Engineer: The target is the peptidyl-prolyl cis-trans isomerase FKBP12: MGVEKQVIRPGNGPKPAPGQTVTVHCTGFGKDGDLSQKFWSTKDEGQKPFSFQIGKGAVIKGWDEGVIGMQIGEVARLRCSSDYAYGAGGFPAWGIQPNSVLDFEIEVLSVQ

The starting minibinder is: GSEENLSKEERQFFRSLKYWLENFPFIRELFKKAVEKNGEDPKKVIEDFLERMEENGIDIQMYEDHLKFILKIADKHDVKDEFRELVKVVQ

Predicted structure:
């Protein structure tokens, strides 16, 4: 199924190219198999915007492929099938069970 | 001290990391280098792995909670068998 995107707020800047470093705010949903339950956010106490090199396999496929289509300033909800997220391994530190579909609300803050 | 069997939840932390190494090529490369430097010492490898991610421009915020929990498991239990399964992925 891959990654499906729903734009919440359009951006007006450039889109990332593979290999660039993207900085985002992100809120993740899908704790305990429930897409209404948050498991993590860069806006949580003690957290900060998250940066990664896009398209390099440093993050889940849903981010590598979903964020490449997002402009600076865009806010979107990405729905990632389990094989585009954490798959059969899950993410137990955050209550993500094996084979979970996850939603991420992502805001692209910058591209370098 | 004395080791007990890992709980199903604790074992899942190792299975999740194994999945990362199998499916996240850049992360796998960094783990391989940490193993090459530190041998099969779980604590040293995981600590070096976190450092390598940061040095290579990966914000470790998402990975840190998971890997710190693995370190806590390794402090309380003998994880030699579970860790060896991770090392096999990068051999």

Analyst: All structures and binding outcomes discussed here are a model's predictions, not measurements.

Engineer: What does Phe13Tyr do in the binder's first helix?

Analyst: It is expected to enhance affinity, and this mutant becomes the running best. Either ring rests against target Pro92 and Ala93. Elsewhere, binder Tyr19 gains a hydrogen bond to the backbone of target Asp83, while binder Gln61 loses one to target Lys48. The local contacts don't explain the gain.

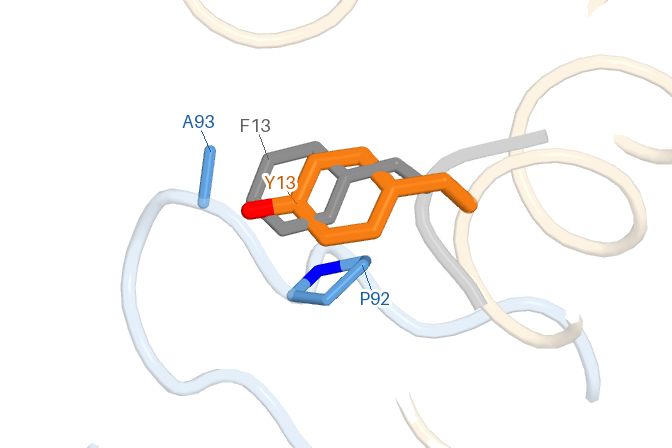
Phe13Tyr beside target Pro92 and Ala93, with the old side chain gray, the new one orange and target residues blue. Each close-up shows one of several predicted models, with close polar atoms joined by dashes; a bond that most other predictions lack is treated as absent in the text.

Engineer: And Tyr13Ile at the same position?

Analyst: That is a large predicted loss, so tyrosine stays. Isoleucine reaches target Pro92 but not Ala93, and binder His66 also loses touch with that proline. A flat ring probably covers this target loop better than a short, branched side chain.

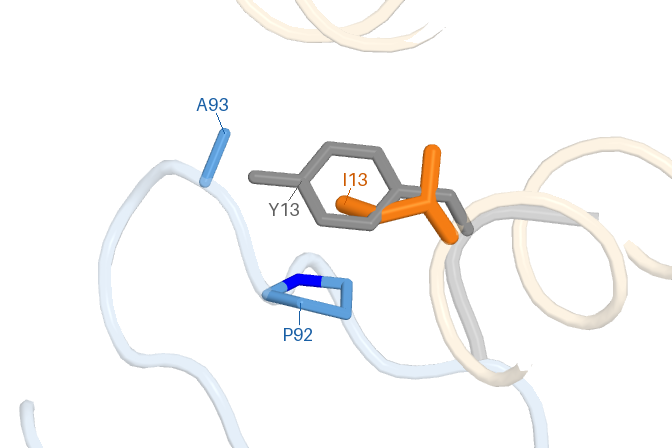
Tyr13Ile next to target Pro92 and Ala93.

Engineer: How about Met62Ile, in the loop before the binder's fourth helix?

Analyst: The modelled interface improves, and the change is kept. Both residues nestle against target Trp40, Phe50 and Trp94. With the partners unchanged, one possibility is that the less flexible isoleucine fits this aromatic pocket at a smaller cost in lost motion.

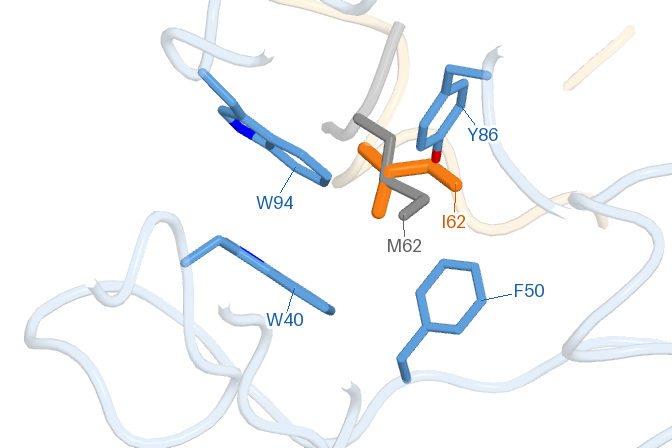
Met62Ile among target Trp40, Phe50, Tyr86 and Trp94.

Engineer: What happens with Tyr63Phe, in the fourth helix itself?

Analyst: The modelled interaction gets much weaker, so Tyr63 remains. Tyrosine forms a hydrogen bond with the backbone of target Ala58, whereas phenylalanine, lacking the hydroxyl, only grazes that residue. This suggests the hydroxyl is an important anchor.

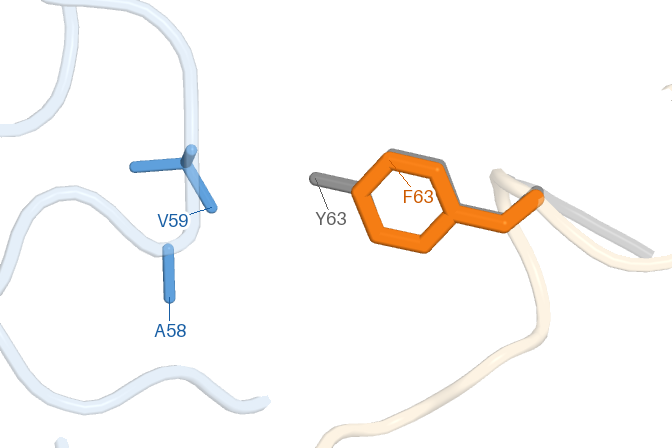
Tyr63Phe near target Ala58 and Val59.

Engineer: Back in the binder loop, what about Gln61Ser?

Analyst: Predicted affinity is about the same, and the running best keeps glutamine. Glutamine lies against target Gln47 and hydrogen-bonds to the backbone of target Lys48, while serine merely brushes target Phe50. Those glutamine contacts appear dispensable.

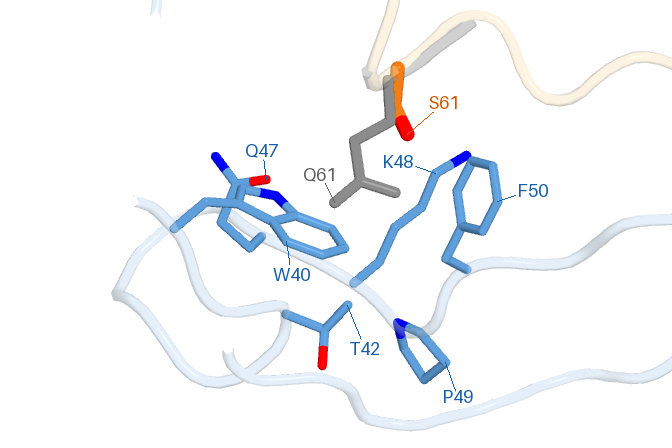
Gln61Ser with target Gln47, Lys48 and Phe50 nearby.

Engineer: How does Ile62Trp fare?

Analyst: It is expected to reduce affinity sharply, and isoleucine stays. Tryptophan keeps the old pocket partners and adds target Trp63 and Tyr86. However, binder Asp59 loses its salt bridge to target Lys48, and binder Gln61 leaves target Gln47. The bulky ring may gain its contacts by displacing the surrounding binder loop.

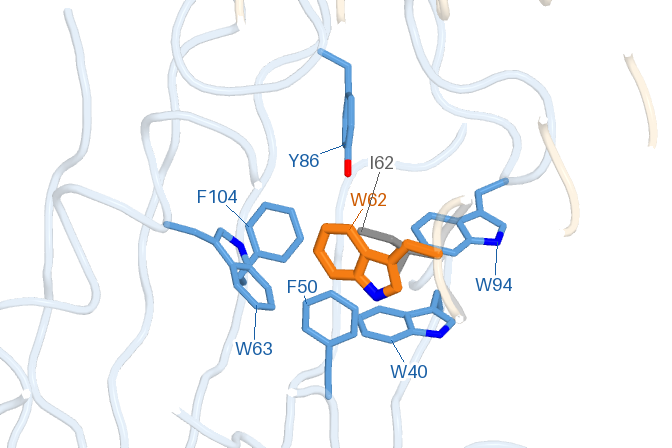
Ile62Trp amid target Trp40, Phe50, Trp63, Tyr86, Trp94 and Phe104.

Engineer: What does Asp59Glu do in that loop?

Analyst: This mutant is far less likely to bind, by the model, and is dropped. Glutamate preserves the salt bridge to target Lys48 and the contact with Phe50, and also touches Ser51. Binder Gln61 shifts from target Gln47 to Phe50. The extra length might disturb the loop, but the contacts don't clearly account for so large a loss.

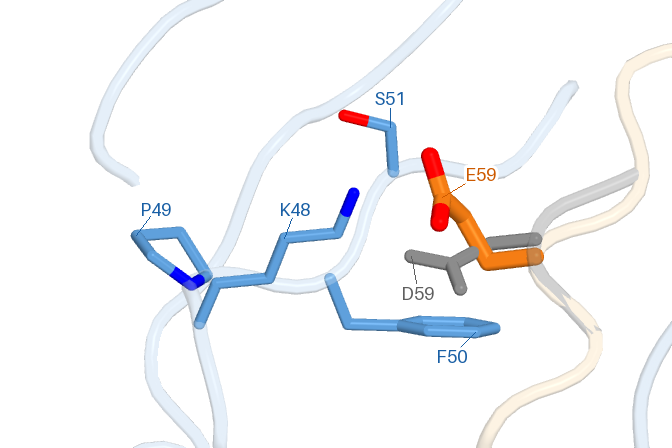
Asp59Glu alongside target Lys48, Pro49, Phe50 and Ser51.

Engineer: What comes of Phe24Arg + Ile62Ala + His66Leu?

Analyst: The modelled interface deteriorates severely, and none of these is kept. In the running best, loop residue Phe24 meets target Val59, Ile60 and Tyr86, Ile62 occupies the aromatic pocket, and His66 in the fourth helix meets target Phe91 and Pro92. The mutant cannot be placed reliably on the target. A charge on a hydrophobic patch or an underfilled pocket could contribute, but no change is isolated.

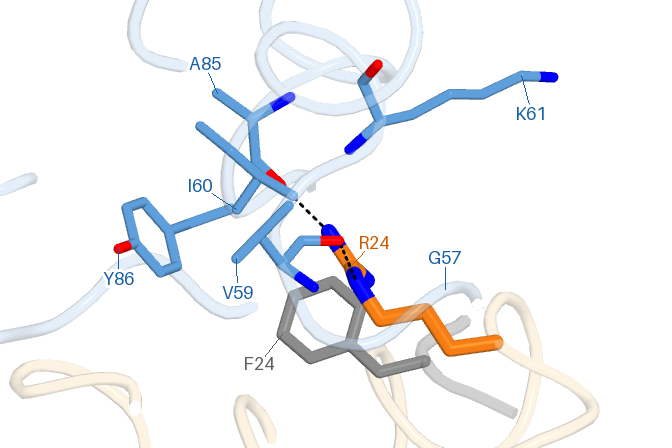
Phe24Arg by target Val59, Ile60 and Tyr86.

Engineer: And Gln12Asn + Phe26Tyr + Gln61Trp?

Analyst: Together they give a large predicted loss, so the running best stands. In the first helix, Gln12 hydrogen-bonds to the backbone of target Ala88 and Gly89, but the shorter asparagine hardly reaches that loop. In the second helix, Tyr26 keeps phenylalanine's contacts. Binder Trp61 spreads over target Trp40, Thr42, Gln47 and Phe50, while both the hydrogen bond and the salt bridge to target Lys48 disappear. The lost polar contacts may outweigh the added packing.

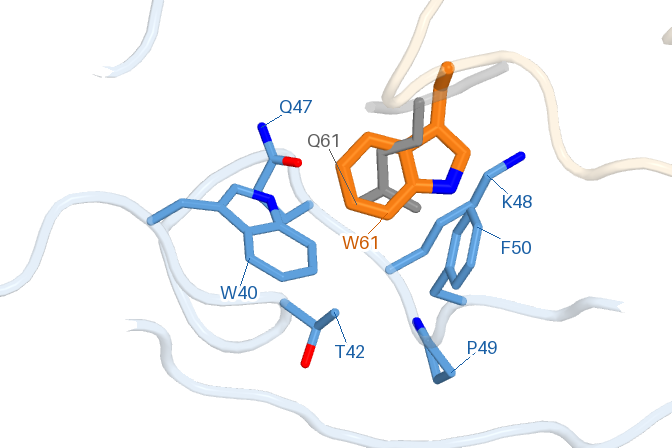
Gln61Trp beside target Trp40, Thr42, Gln47, Lys48 and Phe50.

Engineer: What about Phe24Trp alone?

Analyst: The modelled interaction is essentially unchanged, and phenylalanine stays. Both rings contact target Val59, Ile60 and Tyr86, so this patch seems to accept a larger hydrophobic group without rewarding it.

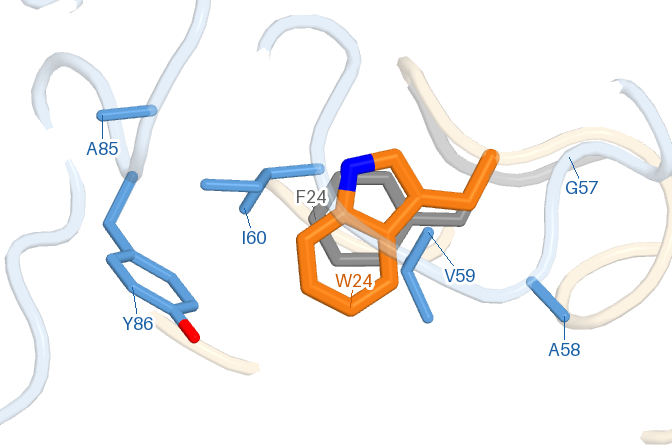
Phe24Trp against target Val59, Ile60 and Tyr86.

Engineer: How does Phe24Asp + Phe26Ser + Asp59Asn turn out?

Analyst: It is expected to reduce affinity greatly and is set aside. No dependable bound arrangement emerges, so its contacts are unknown. The changes remove the ring on the hydrophobic patch, the ring against target Lys56 and Ala58, and the charge paired with target Lys48. Any of these could matter.

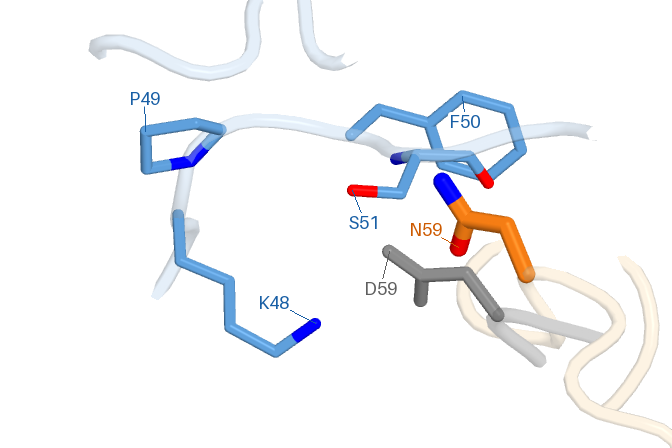
Asp59Asn near target Lys48, Phe50 and Ser51, with the mutant overlaid on the earlier design's pose.

Engineer: What is the result for Gln12Val + Arg15Val + Phe26Ser?

Analyst: The modelled interaction gets far weaker, and nothing carries forward. Val12 still touches target Pro92 but cannot make glutamine's side-chain hydrogen bonds. Binder position 15, in the same helix, only skims target Gly89 either way. Ser26 keeps the backbone pairing with target Gly57 and hydrogen-bonds to the backbone of target Lys56. Losing the amide, the ring or both may be responsible.

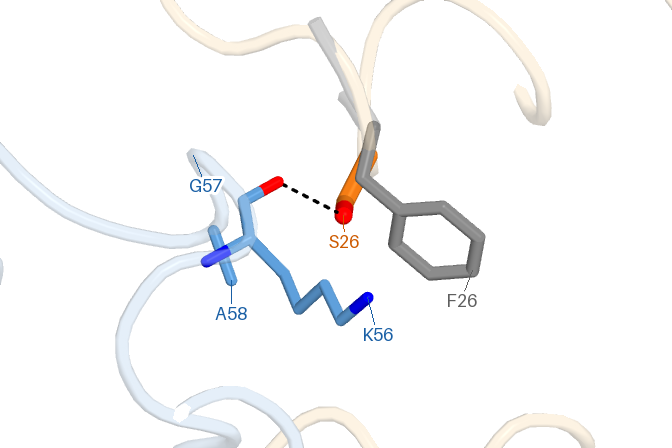
Phe26Ser next to target Lys56, Gly57 and Ala58.

Engineer: And Trp20Leu + Asn23Arg + Phe24Met, around the end of the first helix?

Analyst: This mutant is more likely to bind, by the model, and becomes the running best. Leu20 keeps tryptophan's contact with target Phe91 and adds Tyr86. Arg23 hydrogen-bonds to the backbone of target Asp83, where asparagine had no lasting partner. Met24 holds target Val59 and Ile60 but gives up Tyr86. Some nearby contacts fade, including binder Gln12's bond to target Ala88. Redistributed packing and the new bond may both help, though their shares cannot be separated.

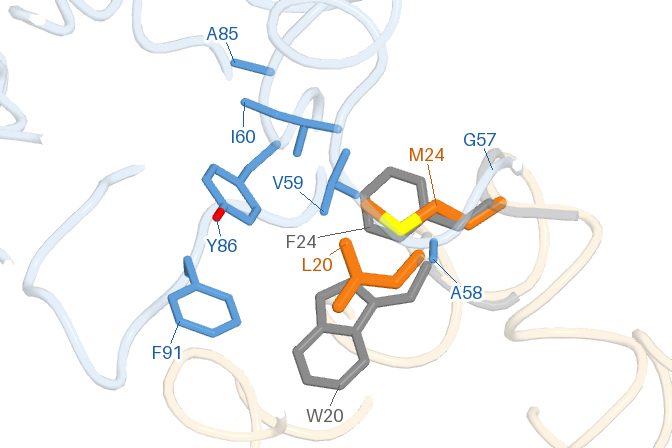
Phe24Met and Trp20Leu among target Val59, Ile60, Tyr86 and Phe91.

Engineer: What does Tyr63Met do on that background?

Analyst: It brings a predicted loss, so tyrosine is retained. Methionine touches target Phe91 but gives up the hydrogen bond to Ala58, and binder Met24 slips off target Ile60. As with phenylalanine here, a nonpolar side chain seems unable to replace the hydroxyl.

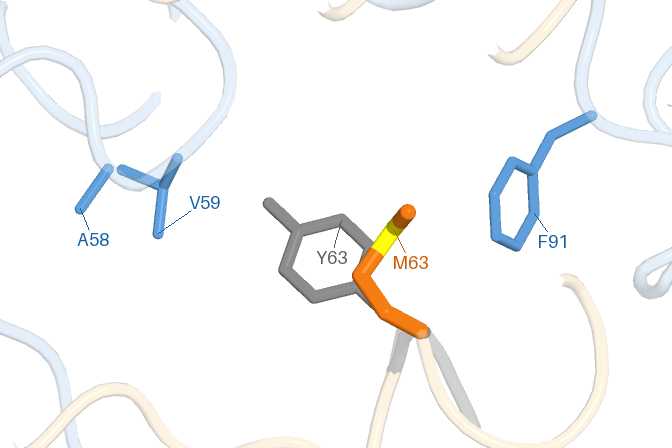
Tyr63Met with target Ala58, Val59 and Phe91.

Engineer: How about Ser16Tyr + Met24Ser + His66Leu?

Analyst: The mutant is much less likely to bind, by the model, and is discarded. Its placement is too uncertain to assign contacts. Before, Ser16 in the first helix hydrogen-bonds to the backbone of target Gly90, Met24 covers the hydrophobic patch, and His66 lies along target Phe91, Pro92 and Ala93. Crowding by tyrosine and lost packing are plausible causes, neither tested alone.

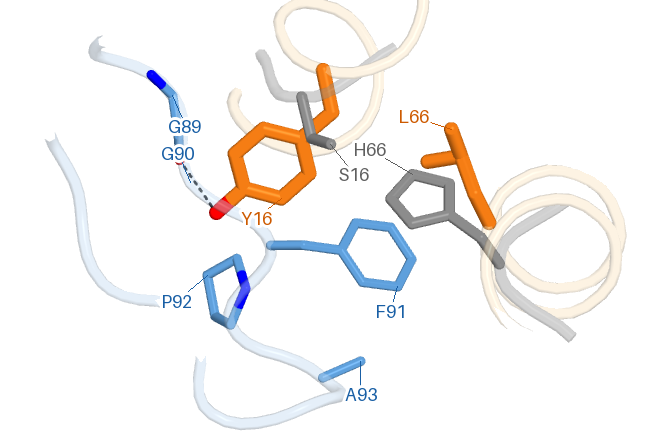
Ser16Tyr and His66Leu along the target loop from Gly89 to Ala93.

Engineer: What happens with Asp65Glu, in the fourth helix?

Analyst: The modelled interface deteriorates, and aspartate stays. Aspartate has no consistent target contact, whereas glutamate reaches target Ala93. Meanwhile, binder Arg23 comes close to target Lys61. Repulsion between those positive charges might outweigh the added contact.

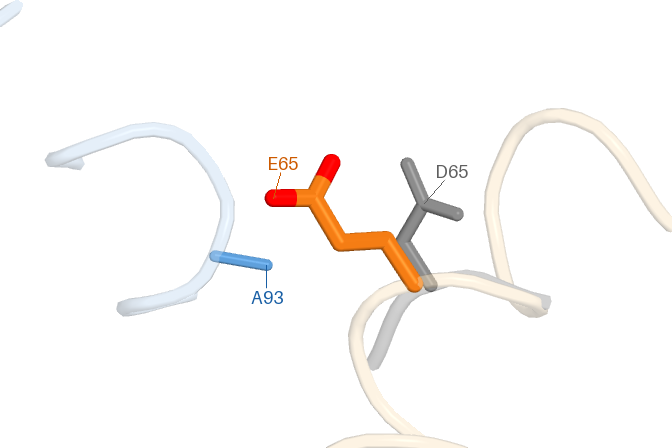
Asp65Glu near target Ala93.

Engineer: And Tyr13Met + Asn56Glu + Asp59Ala?

Analyst: That is a large predicted loss, leaving the running best as it is. Met13 touches target Phe91 and Pro92 but no longer Ala93. In the third helix, Glu56 loses asparagine's faint contact with target Lys56. Ala59 forfeits the salt bridge to target Lys48, the contact with Phe50 and a hydrogen bond to the Ser51 backbone. This fits the earlier sensitivity of binder positions 13 and 59, without singling out either.

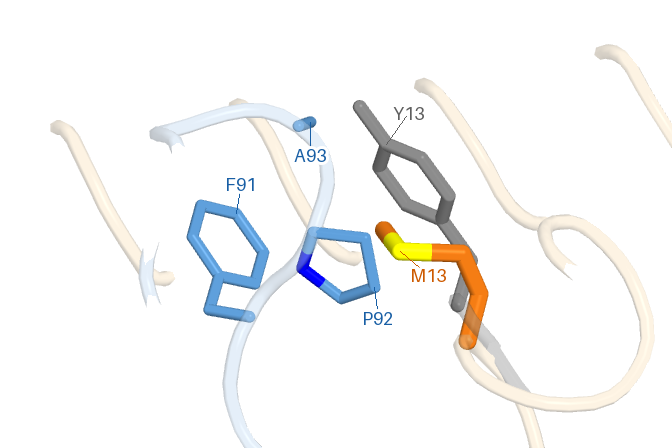
Tyr13Met beside target Phe91, Pro92 and Ala93.

Engineer: Which design is best overall?

Analyst: The one carrying Phe13Tyr + Trp20Leu + Asn23Arg + Phe24Met + Met62Ile. Its interface is confidently modelled, and it is expected to bind far better than the starting design.

Its sequence is: GSEENLSKEERQYFRSLKYLLERMPFIRELFKKAVEKNGEDPKKVIEDFLERMEENGIDIQIYEDHLKFILKIADKHDVKDEFRELVKVVQ

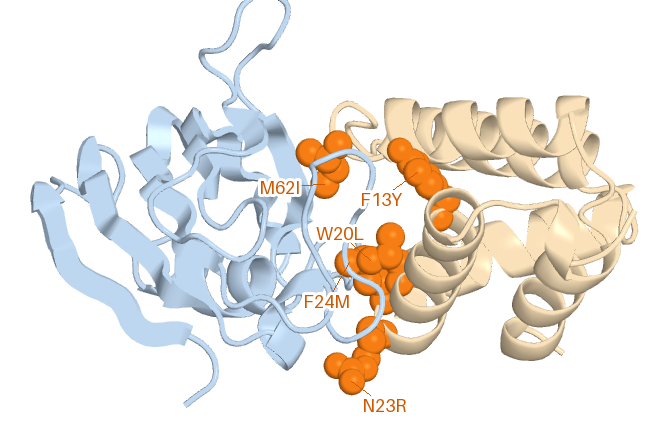
The whole final complex, with the target pale blue, the binder pale orange and side chains that differ from the start as orange spheres.

Engineer: What does this target want from a binder?

Analyst: The predictions favor a medium-sized hydrophobic residue at binder position 62, with isoleucine the best of those tried against target Trp40, Phe50 and Trp94. Nearby, they favor Tyr63 for its hydrogen bond to target Ala58, and the short acidic Asp59 facing target Lys48. At binder position 13 they prefer an aromatic ring, especially tyrosine, over target Pro92 and Ala93.

Binder position 24 appears to need a hydrophobic side chain for target Val59 and Ile60, with methionine favored in combination with Leu20 and Arg23. Binder Gln12, Ser16, Phe26 and His66 look worth keeping, though that evidence comes only from combined changes. Position 61 tolerates serine.

The predictions argue against overfilling the aromatic pocket, removing the hydroxyl at binder position 63, or lengthening binder Asp59 or Asp65. Less certainly, they disfavor polar or charged residues at binder position 24.